# Side-chain replacements in a nanobody against a MarR family regulator

The target was a MarR family winged helix-turn-helix transcriptional regulator from Pseudomonadota.

Target sequence: MAEHIADPEADRTLTLAGDLRVALGAVIRRLRDQANPGDLTWSQKSVLSRIEREGPATISALARAEGVRPQSMGATVSGLETAGWLHGAPDPNDGRQTVLSLTPACVDMIRA

Starting nanobody, numbered sequentially rather than by an antibody scheme: QVQLQESGGGLVQAGGSLRLSCVASGRISSNTAMVWFRQAPGKERKFVAAITSRSTHYAESVKGRFTISRDNAKNTVHLQMNSLKPEDTAVYYCHSMSWLSPRSYWGKGTQVTVSS

Computed backbone of the complex, before any changes:
Amino acid sequence: MAEHIADPEADRTLTLAGDLRVALGAVIRRLRDQANPGDLTWSQKSVLSRIEREGPATISALARAEGVRPQSMGATVSGLETAGWLHGAPDPNDGRQTVLSLTPACVDMIRA
Amino acid sequence: QVQLQESGGGLVQAGGSLRLSCVASGRISSNTAMVWFRQAPGKERKFVAAITSRSTHYAESVKGRFTISRDNAKNTVHLQMNSLKPEDTAVYYCHSMSWLSPRSYWGKGTQVTVSS
Repeated sequence: MAEHIADPEADRTLTLAGDLRVALGAVIRRLRDQANPGDLTWSQKSVLSRIEREGPATISALARAEGVRPQSMGATVSGLETAGWLHGAPDPNDGRQTVLSLTPACVDMIRA
Repeated sequence: QVQLQESGGGLVQAGGSLRLSCVASGRISSNTAMVWFRQAPGKERKFVAAITSRSTHYAESVKGRFTISRDNAKNTVHLQMNSLKPEDTAVYYCHSMSWLSPRSYWGKGTQVTVSS
């Protein structure tokens, strides 16, 4: 206690460590903001691979297979739909569910 | 890395035509699709047309009016838009999809405005 108060070298070190922690946090946030625009996430790649291998699936089935909550799978799938990898259609057996398939362009790419 | 630059947008009267171009700065392989999307104000980005090494694909709303084509020598994709309607008003984005390591690249977009 008293040594800490009376030790300006230790105080400077603590301040520097705190400043470094804050600066590293800012760098990490900037790297996320400058995301790799061409790279898909691991979750997106895993979903694409699963549908390619096993065929069309609902968000619920994908969430169970990938070990995530349906809300998280919803976000992953939305990004893939927006980018043209997947398209959804109502499940003929349960119209409240959406079945996700590879888009025709995606199938063409795989067969090429 | 693939960089995409769209051009050819503008203001046109209904019934008119425009030709969009998208120049790619990177390598385009046989496992790559080139796609046009569009986004109207306050709406989600929607598929318009795609060209692959195997075929072309169109949204129902543009079939018979829009034609996608590719000039491999110039690494360029075109969208010929005929019989334009006010509902075609949107920012049009060029999009490159590659199945290898799967990757997506987007252009910055070009504005198309169709007046009545």

Every structure and effect on binding described here was computed, not measured.

## Step 1: His95Ile + Tyr105Leu

Consider His95Ile + Tyr105Leu, which was predicted to worsen binding greatly. In the binder's CDR3, His95 had touched target Ala83 and hydrogen-bonded to its backbone, while Tyr105 had rested against target Gly38. An isoleucine side chain cannot make that bond, which may have mattered, but the variant could not be placed reliably on the target. The starting design remained the running best.

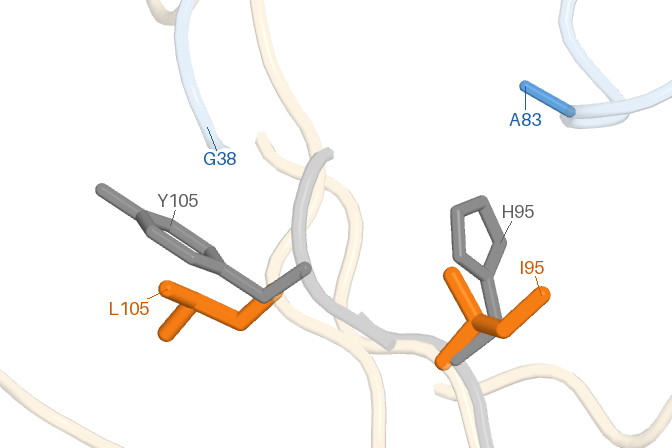
His95Ile + Tyr105Leu overlaid on the earlier pose near target Gly38 and Ala83, with old side chains gray, new ones orange and target residues blue. Only one of the repeated predictions is pictured each time, with dashes for its possible hydrogen bonds; the text goes by what most predictions agree on, which may be fewer bonds.

## Step 2: Ser98His + Arg103Lys

The computed guess was that Ser98His + Arg103Lys weakened binding severely. In CDR3, Ser98 had grazed target Trp85 and Met109, and Arg103 had formed a salt bridge with target Asp39. No dependable complex emerged. Histidine may have been too bulky, or lysine, though still positive, may have lacked arginine's reach and geometry.

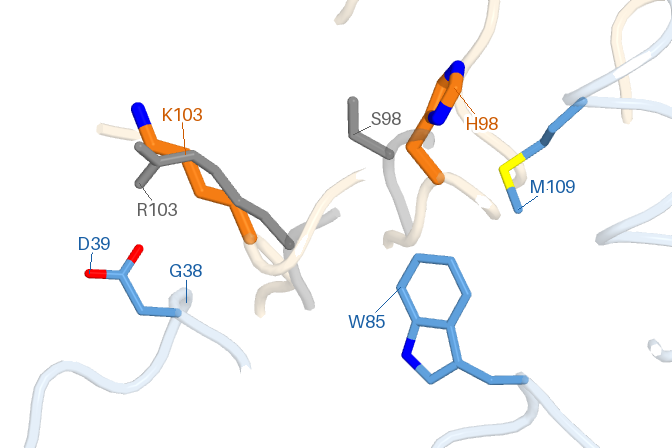
Ser98His + Arg103Lys overlaid on the earlier pose beside target Gly38, Asp39, Trp85 and Met109.

## Step 3: Arg54His + Trp99Met

The predicted binding verdict on Arg54His + Trp99Met: much worse. Binder Arg54, in CDR2, had met target Asp108 and Arg111. Binder Trp99, in CDR3, had nestled among target Leu48, Glu52, Trp85, Cys106 and Ile110. Methionine probably covered this largely hydrophobic patch less well than the broad indole ring, although the variant's placement was uncertain and neither replacement was tested alone.

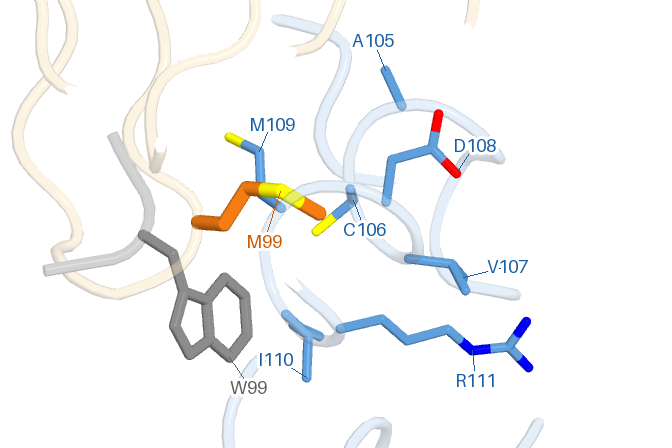
Trp99Met superimposed on the earlier pose, with target residues Ala105 through Arg111.

## Step 4: His57Pro + Ser101Asp

The His57Pro + Ser101Asp variant's modelled grip was far looser than the running best's. In CDR2, His57 had leaned on target Pro104 and Ala105 and hydrogen-bonded to target Asp108; in CDR3, Ser101 had only brushed target Lys45. The new contacts were unresolved, but proline cannot supply that bond and might also have distorted the binder's backbone.

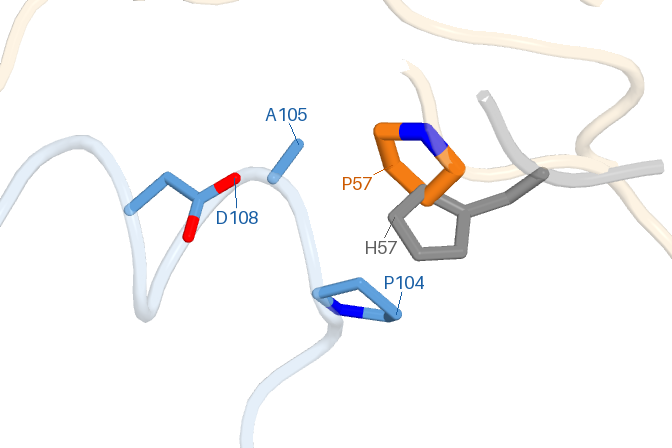
His57Pro beside target Pro104, Ala105 and Asp108.

## Step 5: Thr52Tyr + Pro102Met

Consider Thr52Tyr + Pro102Met, which left predicted binding about the same. In CDR2, Tyr52 reached target Met109 and Ala112 but gave up threonine's hydrogen bond to target Asp108, which bonded to binder Ser55 instead. Binder Arg54 lost its contacts.

In CDR3, Met102 traded target Trp85 for Lys45 and gained a backbone hydrogen bond with target Leu40, plausibly because it has the amide hydrogen that proline lacks. Gains and losses may have cancelled, and neither replacement was kept.

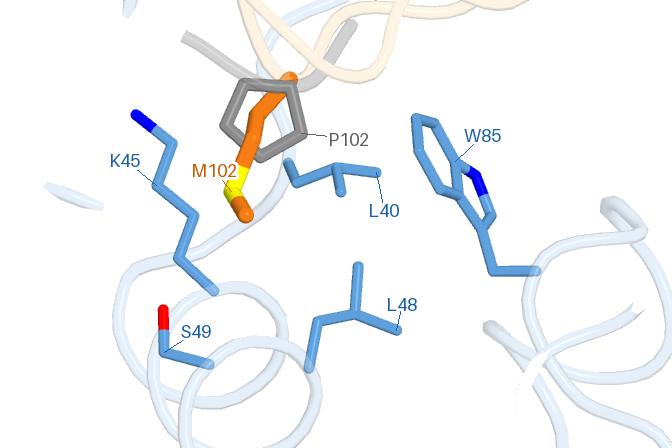
Pro102Met among target Leu40, Lys45, Leu48, Ser49 and Trp85.

## Step 6: Thr32Ile + Thr52Val + Pro102Glu

The prediction was that Thr32Ile + Thr52Val + Pro102Glu weakened binding sharply. Thr32, in CDR1, had scarcely reached target Met109. Valine removed the hydroxyl that binder Thr52 had offered target Asp108, and glutamate put a charge where binder Pro102 had met hydrophobic target Leu40, Leu48 and Trp85. Either could explain why no convincing complex appeared.

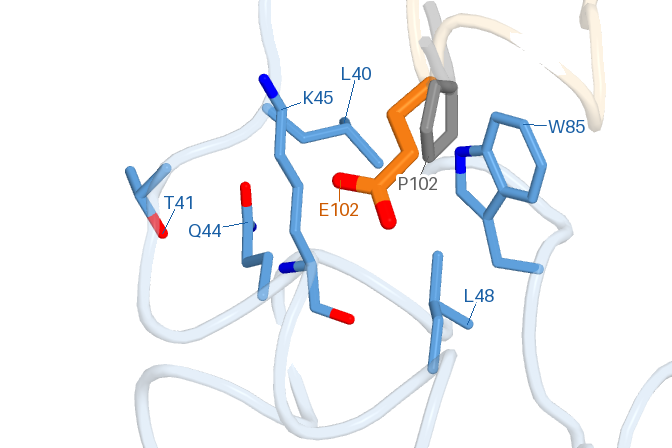
Pro102Glu overlaid on the earlier pose near target Leu40, Lys45, Leu48 and Trp85.

## Step 7: Ala33Val + Ser104Asn

The computed binding verdict on Ala33Val + Ser104Asn: roughly steady. Val33, in CDR1, still touched target Met109. Asn104, in CDR3, lost serine's hydrogen bonds with target Gly38 and Trp85 and merely skimmed target Asp39. The binder shifted, bringing its framework residues Lys46 and Phe47 against target Thr82 and Ala83, perhaps in compensation. The starting design stayed the running best.

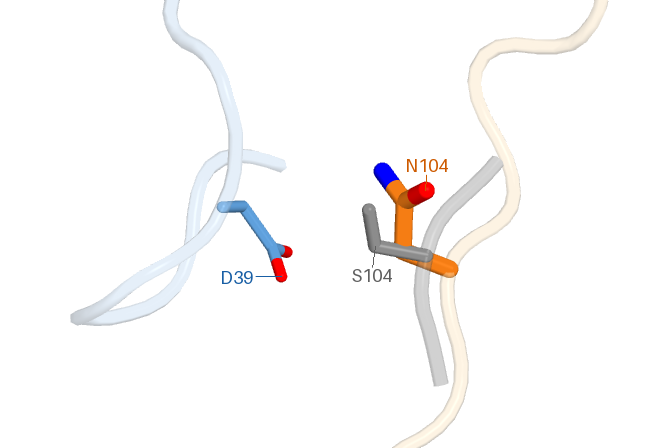
Ser104Asn near target Asp39, with the old binder laid onto the new pose.

## Step 8: Ala33Arg + His57Val

The Ala33Arg + His57Val variant's predicted hold was much weaker than before. Small binder Ala33 had sat against target Met109, where a long, charged arginine may not have fitted. Valine also could not reproduce binder His57's hydrogen bond to target Asp108. Without a trustworthy structure, both explanations remained inferences.

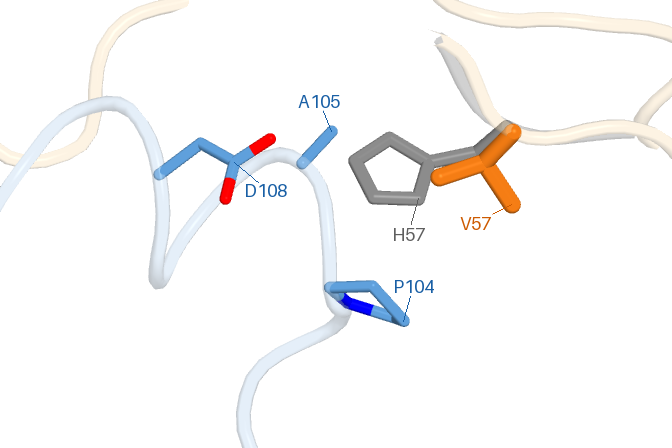
His57Val superimposed on the earlier pose by target Pro104, Ala105 and Asp108.

## Step 9: Trp99Val + Arg103Gln + Ser104Gln

Consider Trp99Val + Arg103Gln + Ser104Gln, which was expected to worsen binding drastically. Together these CDR3 replacements removed the large ring from the target's hydrophobic patch, neutralized the partner of target Asp39 and lengthened the side chain beside target Trp85. The variant found no well-defined position, and the damage could not be assigned to any one change.

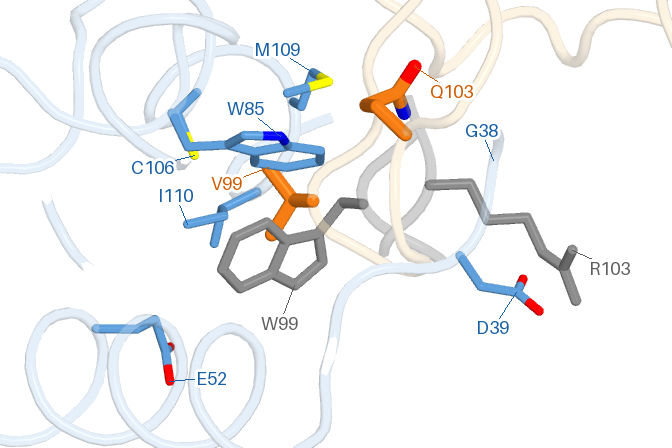
Trp99Val + Arg103Gln overlaid on the earlier pose, with target residues including Asp39, Glu52, Trp85 and Ile110.

## Step 10: Arg54Ile + Met97Leu + Pro102Phe

The computed guess was that Arg54Ile + Met97Leu + Pro102Phe strengthened binding. Binder Ile54 lay against target Asp108, Arg111 and Ala112, no longer holding a positive charge near Arg111. Leu97, in CDR3, retained methionine's contacts with target Gly84, Trp85 and Met109. Binder Phe102 met target Leu40, Lys45 and Leu48 and added a backbone hydrogen bond with Leu40. Elsewhere, binder Trp99 reached target Leu102, while binder Ser104 lost its hydrogen bond to target Trp85.

Less repulsion and better packing may have combined, but step 5 had also removed the repulsion and added the backbone bond without a net gain. All three replacements entered the running best.

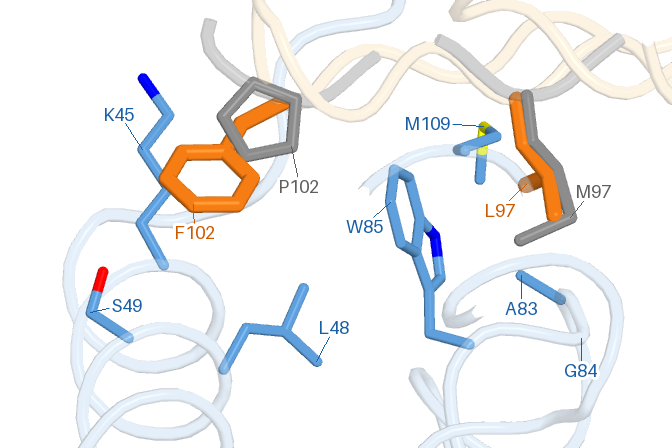
Met97Leu + Pro102Phe with target residues including Lys45, Leu48, Gly84, Trp85 and Met109.

## Step 11: Ile54Asn + Phe102Glu

The predicted binding verdict on Ile54Asn + Phe102Glu: far worse. Polar groups replaced the binder's hydrophobic side chains near target Ala112 and Leu48, and no reliable arrangement resulted. As in step 6, glutamate may have been costly to bury beside target Leu40 and Leu48, despite the nearby positive Lys45.

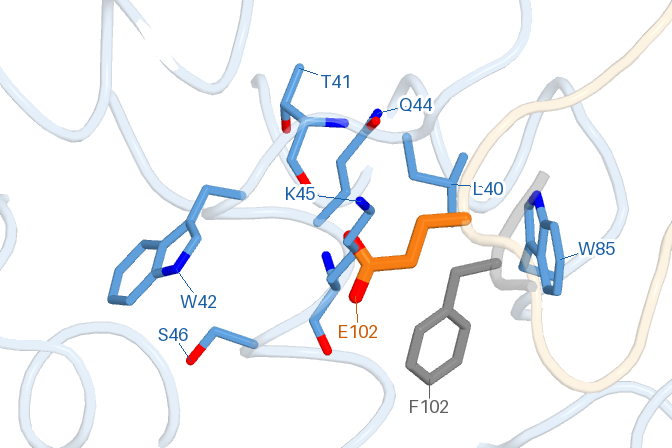
Phe102Glu laid onto the earlier pose near target Leu40, Trp42, Lys45 and Trp85.

## Step 12: Ser53Arg + Ser55Gly

The Ser53Arg + Ser55Gly variant's modelled grip was tighter than before. In CDR2, Arg53 settled against target Ala112, which serine had only grazed, while Gly55 stayed marginal to target Asp108. Binder Asn31 and His57 gained packing with target Met109 and Asp108, respectively, and binder Tyr105 hydrogen-bonded to the backbone of target Pro37. A longer side chain or a more pliable loop may have improved the seating. Both replacements were carried forward.

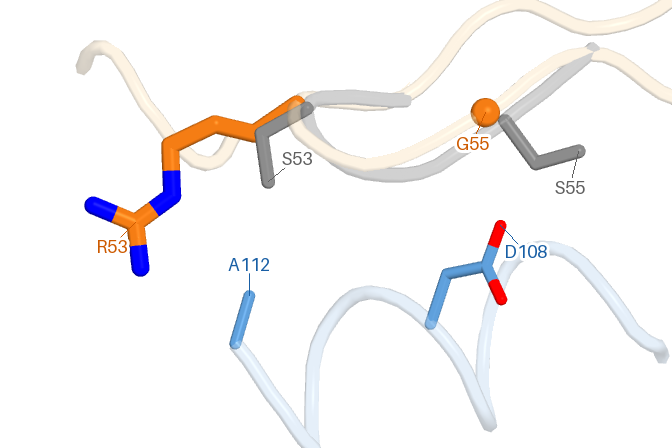
Ser53Arg + Ser55Gly beside target Asp108 and Ala112.

## Step 13: Leu100Ser + Ser101Leu

Consider Leu100Ser + Ser101Leu, which improved predicted binding. Neither CDR3 position had held a steady contact with the target. Afterwards Ser100 still had none and Leu101 only brushed target Asp39, although binder Arg103 newly touched target Asn36. These contacts did little to explain the gain. The pair joined the running best.

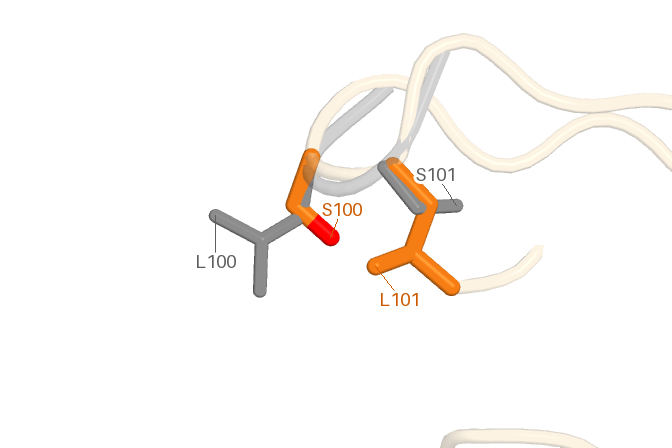
Leu100Ser + Ser101Leu, with no target residue near enough to be drawn.

## Step 14: Thr52Ala + Ser104Asn

The prediction was that Thr52Ala + Ser104Asn weakened binding. Binder Ala52 lost threonine's packing with target Ala105 and its hydrogen bond to target Asp108. Binder Asn104 kept serine's contacts and added a hydrogen bond to target Trp85. Target Met109 gained contact with binder Leu97 but lost binder Asn31, and binder Phe37 left target Gly84.

Thr52Ala seemed the likelier cause: unlike in step 5, the binder had no Ser55 to take over the bond. The pair was not kept.

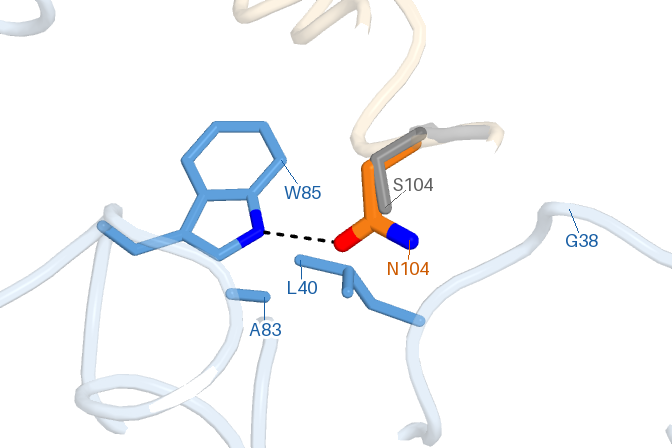
Ser104Asn among target Gly38, Leu40, Ala83 and Trp85.

## Step 15: His57Trp + Trp99Ile

The computed binding verdict on His57Trp + Trp99Ile: greatly worsened. Binder His57 had bonded to target Asp108, and binder Trp99 had spanned the patch around target Leu48, Trp85, Leu102 and Ile110. The variant's contacts were uncertain, but tryptophan may have crowded the first site while isoleucine underfilled the second.

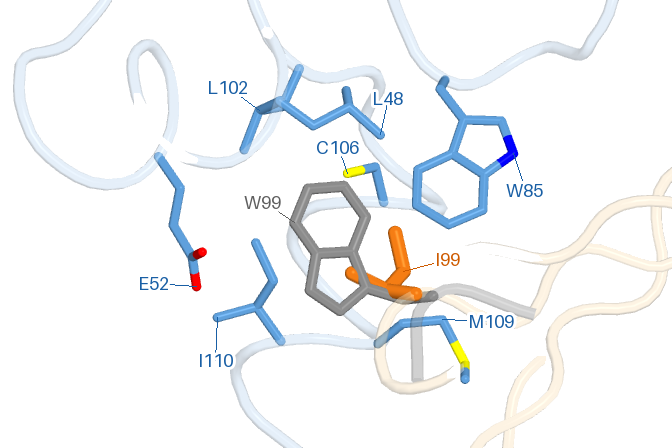
Trp99Ile with target Leu48, Glu52, Trp85, Leu102, Cys106, Met109 and Ile110.

## Step 16: Ile54Thr + Ser98Gly + Tyr105Asp

The Ile54Thr + Ser98Gly + Tyr105Asp variant's expected grip was far looser than before. Threonine offered less hydrophobic surface toward target Arg111 and Ala112, and glycine may have loosened CDR3. Aspartate replaced the ring on target Gly38 with a charge that neighboring Asp39 might repel. No credible structure was available to separate these possibilities.

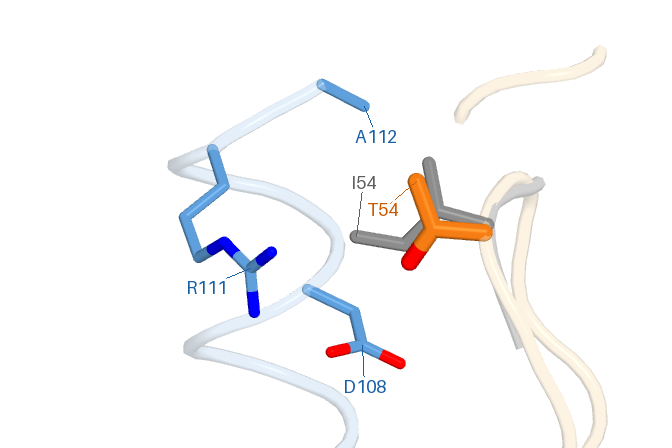
Ile54Thr overlaid on the earlier pose by target Asp108, Arg111 and Ala112.

## Step 17: Arg53Ser + Leu97Met

Consider Arg53Ser + Leu97Met, which left computed binding essentially alone. Both restored starting residues. Binder Ser53 largely withdrew from target Ala112, while binder Met97 touched target Gly84 and Met109 as well as Trp85. Either the effects offset each other, or neither Arg53 nor Leu97 had been central to the earlier gains. The running best was unchanged.

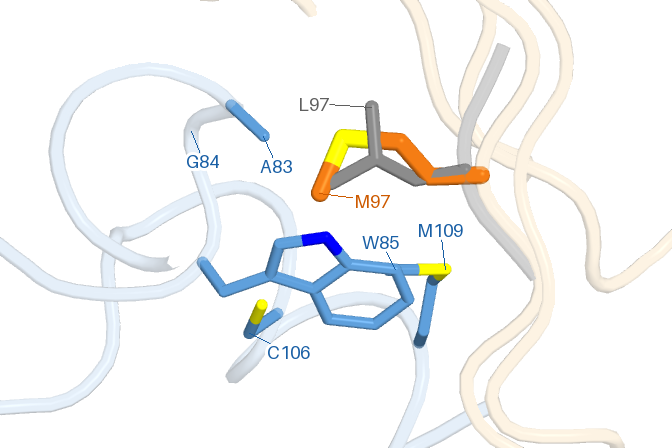
Leu97Met near target Ala83, Gly84, Trp85, Cys106 and Met109.

## Step 18: Arg103Phe + Ser104Lys

The computed guess was that Arg103Phe + Ser104Lys weakened binding severely. Binder Arg103 had lain along target Asn36, Gly38 and Asp39, and binder Ser104 had fitted against target Gly38 and Trp85. Phenylalanine could not maintain the salt bridge to Asp39, and lysine may have been too long for serine's place. The variant had no clear bound position and was not kept.

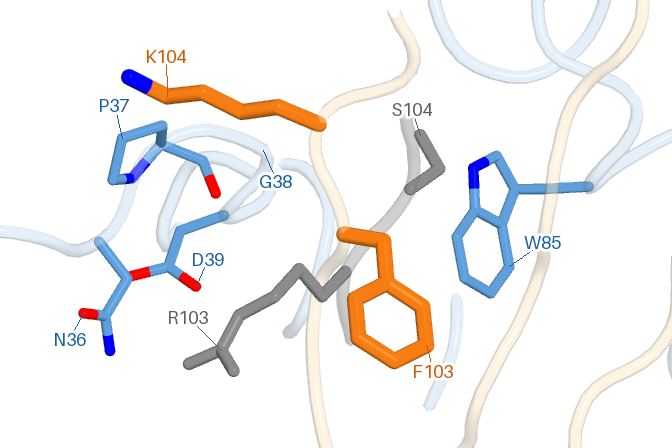
Arg103Phe + Ser104Lys superimposed on the earlier pose, with target Asn36 through Asp39 and Trp85.

## The overall best design

The design from step 13 finished best, with far better predicted binding than the start and a confidently modelled interface. It carried Ser53Arg + Arg54Ile + Ser55Gly + Met97Leu + Leu100Ser + Ser101Leu + Pro102Phe.

Final sequence: QVQLQESGGGLVQAGGSLRLSCVASGRISSNTAMVWFRQAPGKERKFVAAITRIGTHYAESVKGRFTISRDNAKNTVHLQMNSLKPEDTAVYYCHSLSWSLFRSYWGKGTQVTVSS

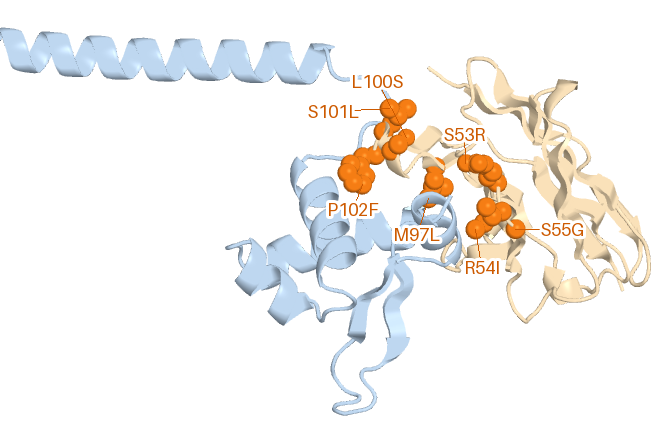
The whole final complex, with the target pale blue, the binder pale orange and side chains that differ from the start as orange spheres.

## What this target wants from a binder

Because replacements always came in groups, each preference was an inference. In CDR3, the predictions favored a large aromatic Trp99 in the patch around target Leu48, Trp85 and Ile110. They also favored a hydrophobic residue at binder position 102, such as phenylalanine, whose backbone could bond to target Leu40. Binder Arg103 paired with target Asp39, compact Ser104 and aromatic Tyr105 lay against target Gly38, and His95 bonded to the backbone of target Ala83. Leucine and methionine both appeared to suit binder position 97.

In CDR2, the predictions favored hydrogen-bonding side chains, Thr52 and His57, facing target Asp108, with a nonpolar Ile54 beside target Arg111. Binder Gly55, Ser100 and Leu101 accompanied predicted gains despite making little contact.

The predictions disfavored variants that shrank binder Trp99, replaced His57 or Arg103, or put an acidic side chain at binder position 101, 102 or 105.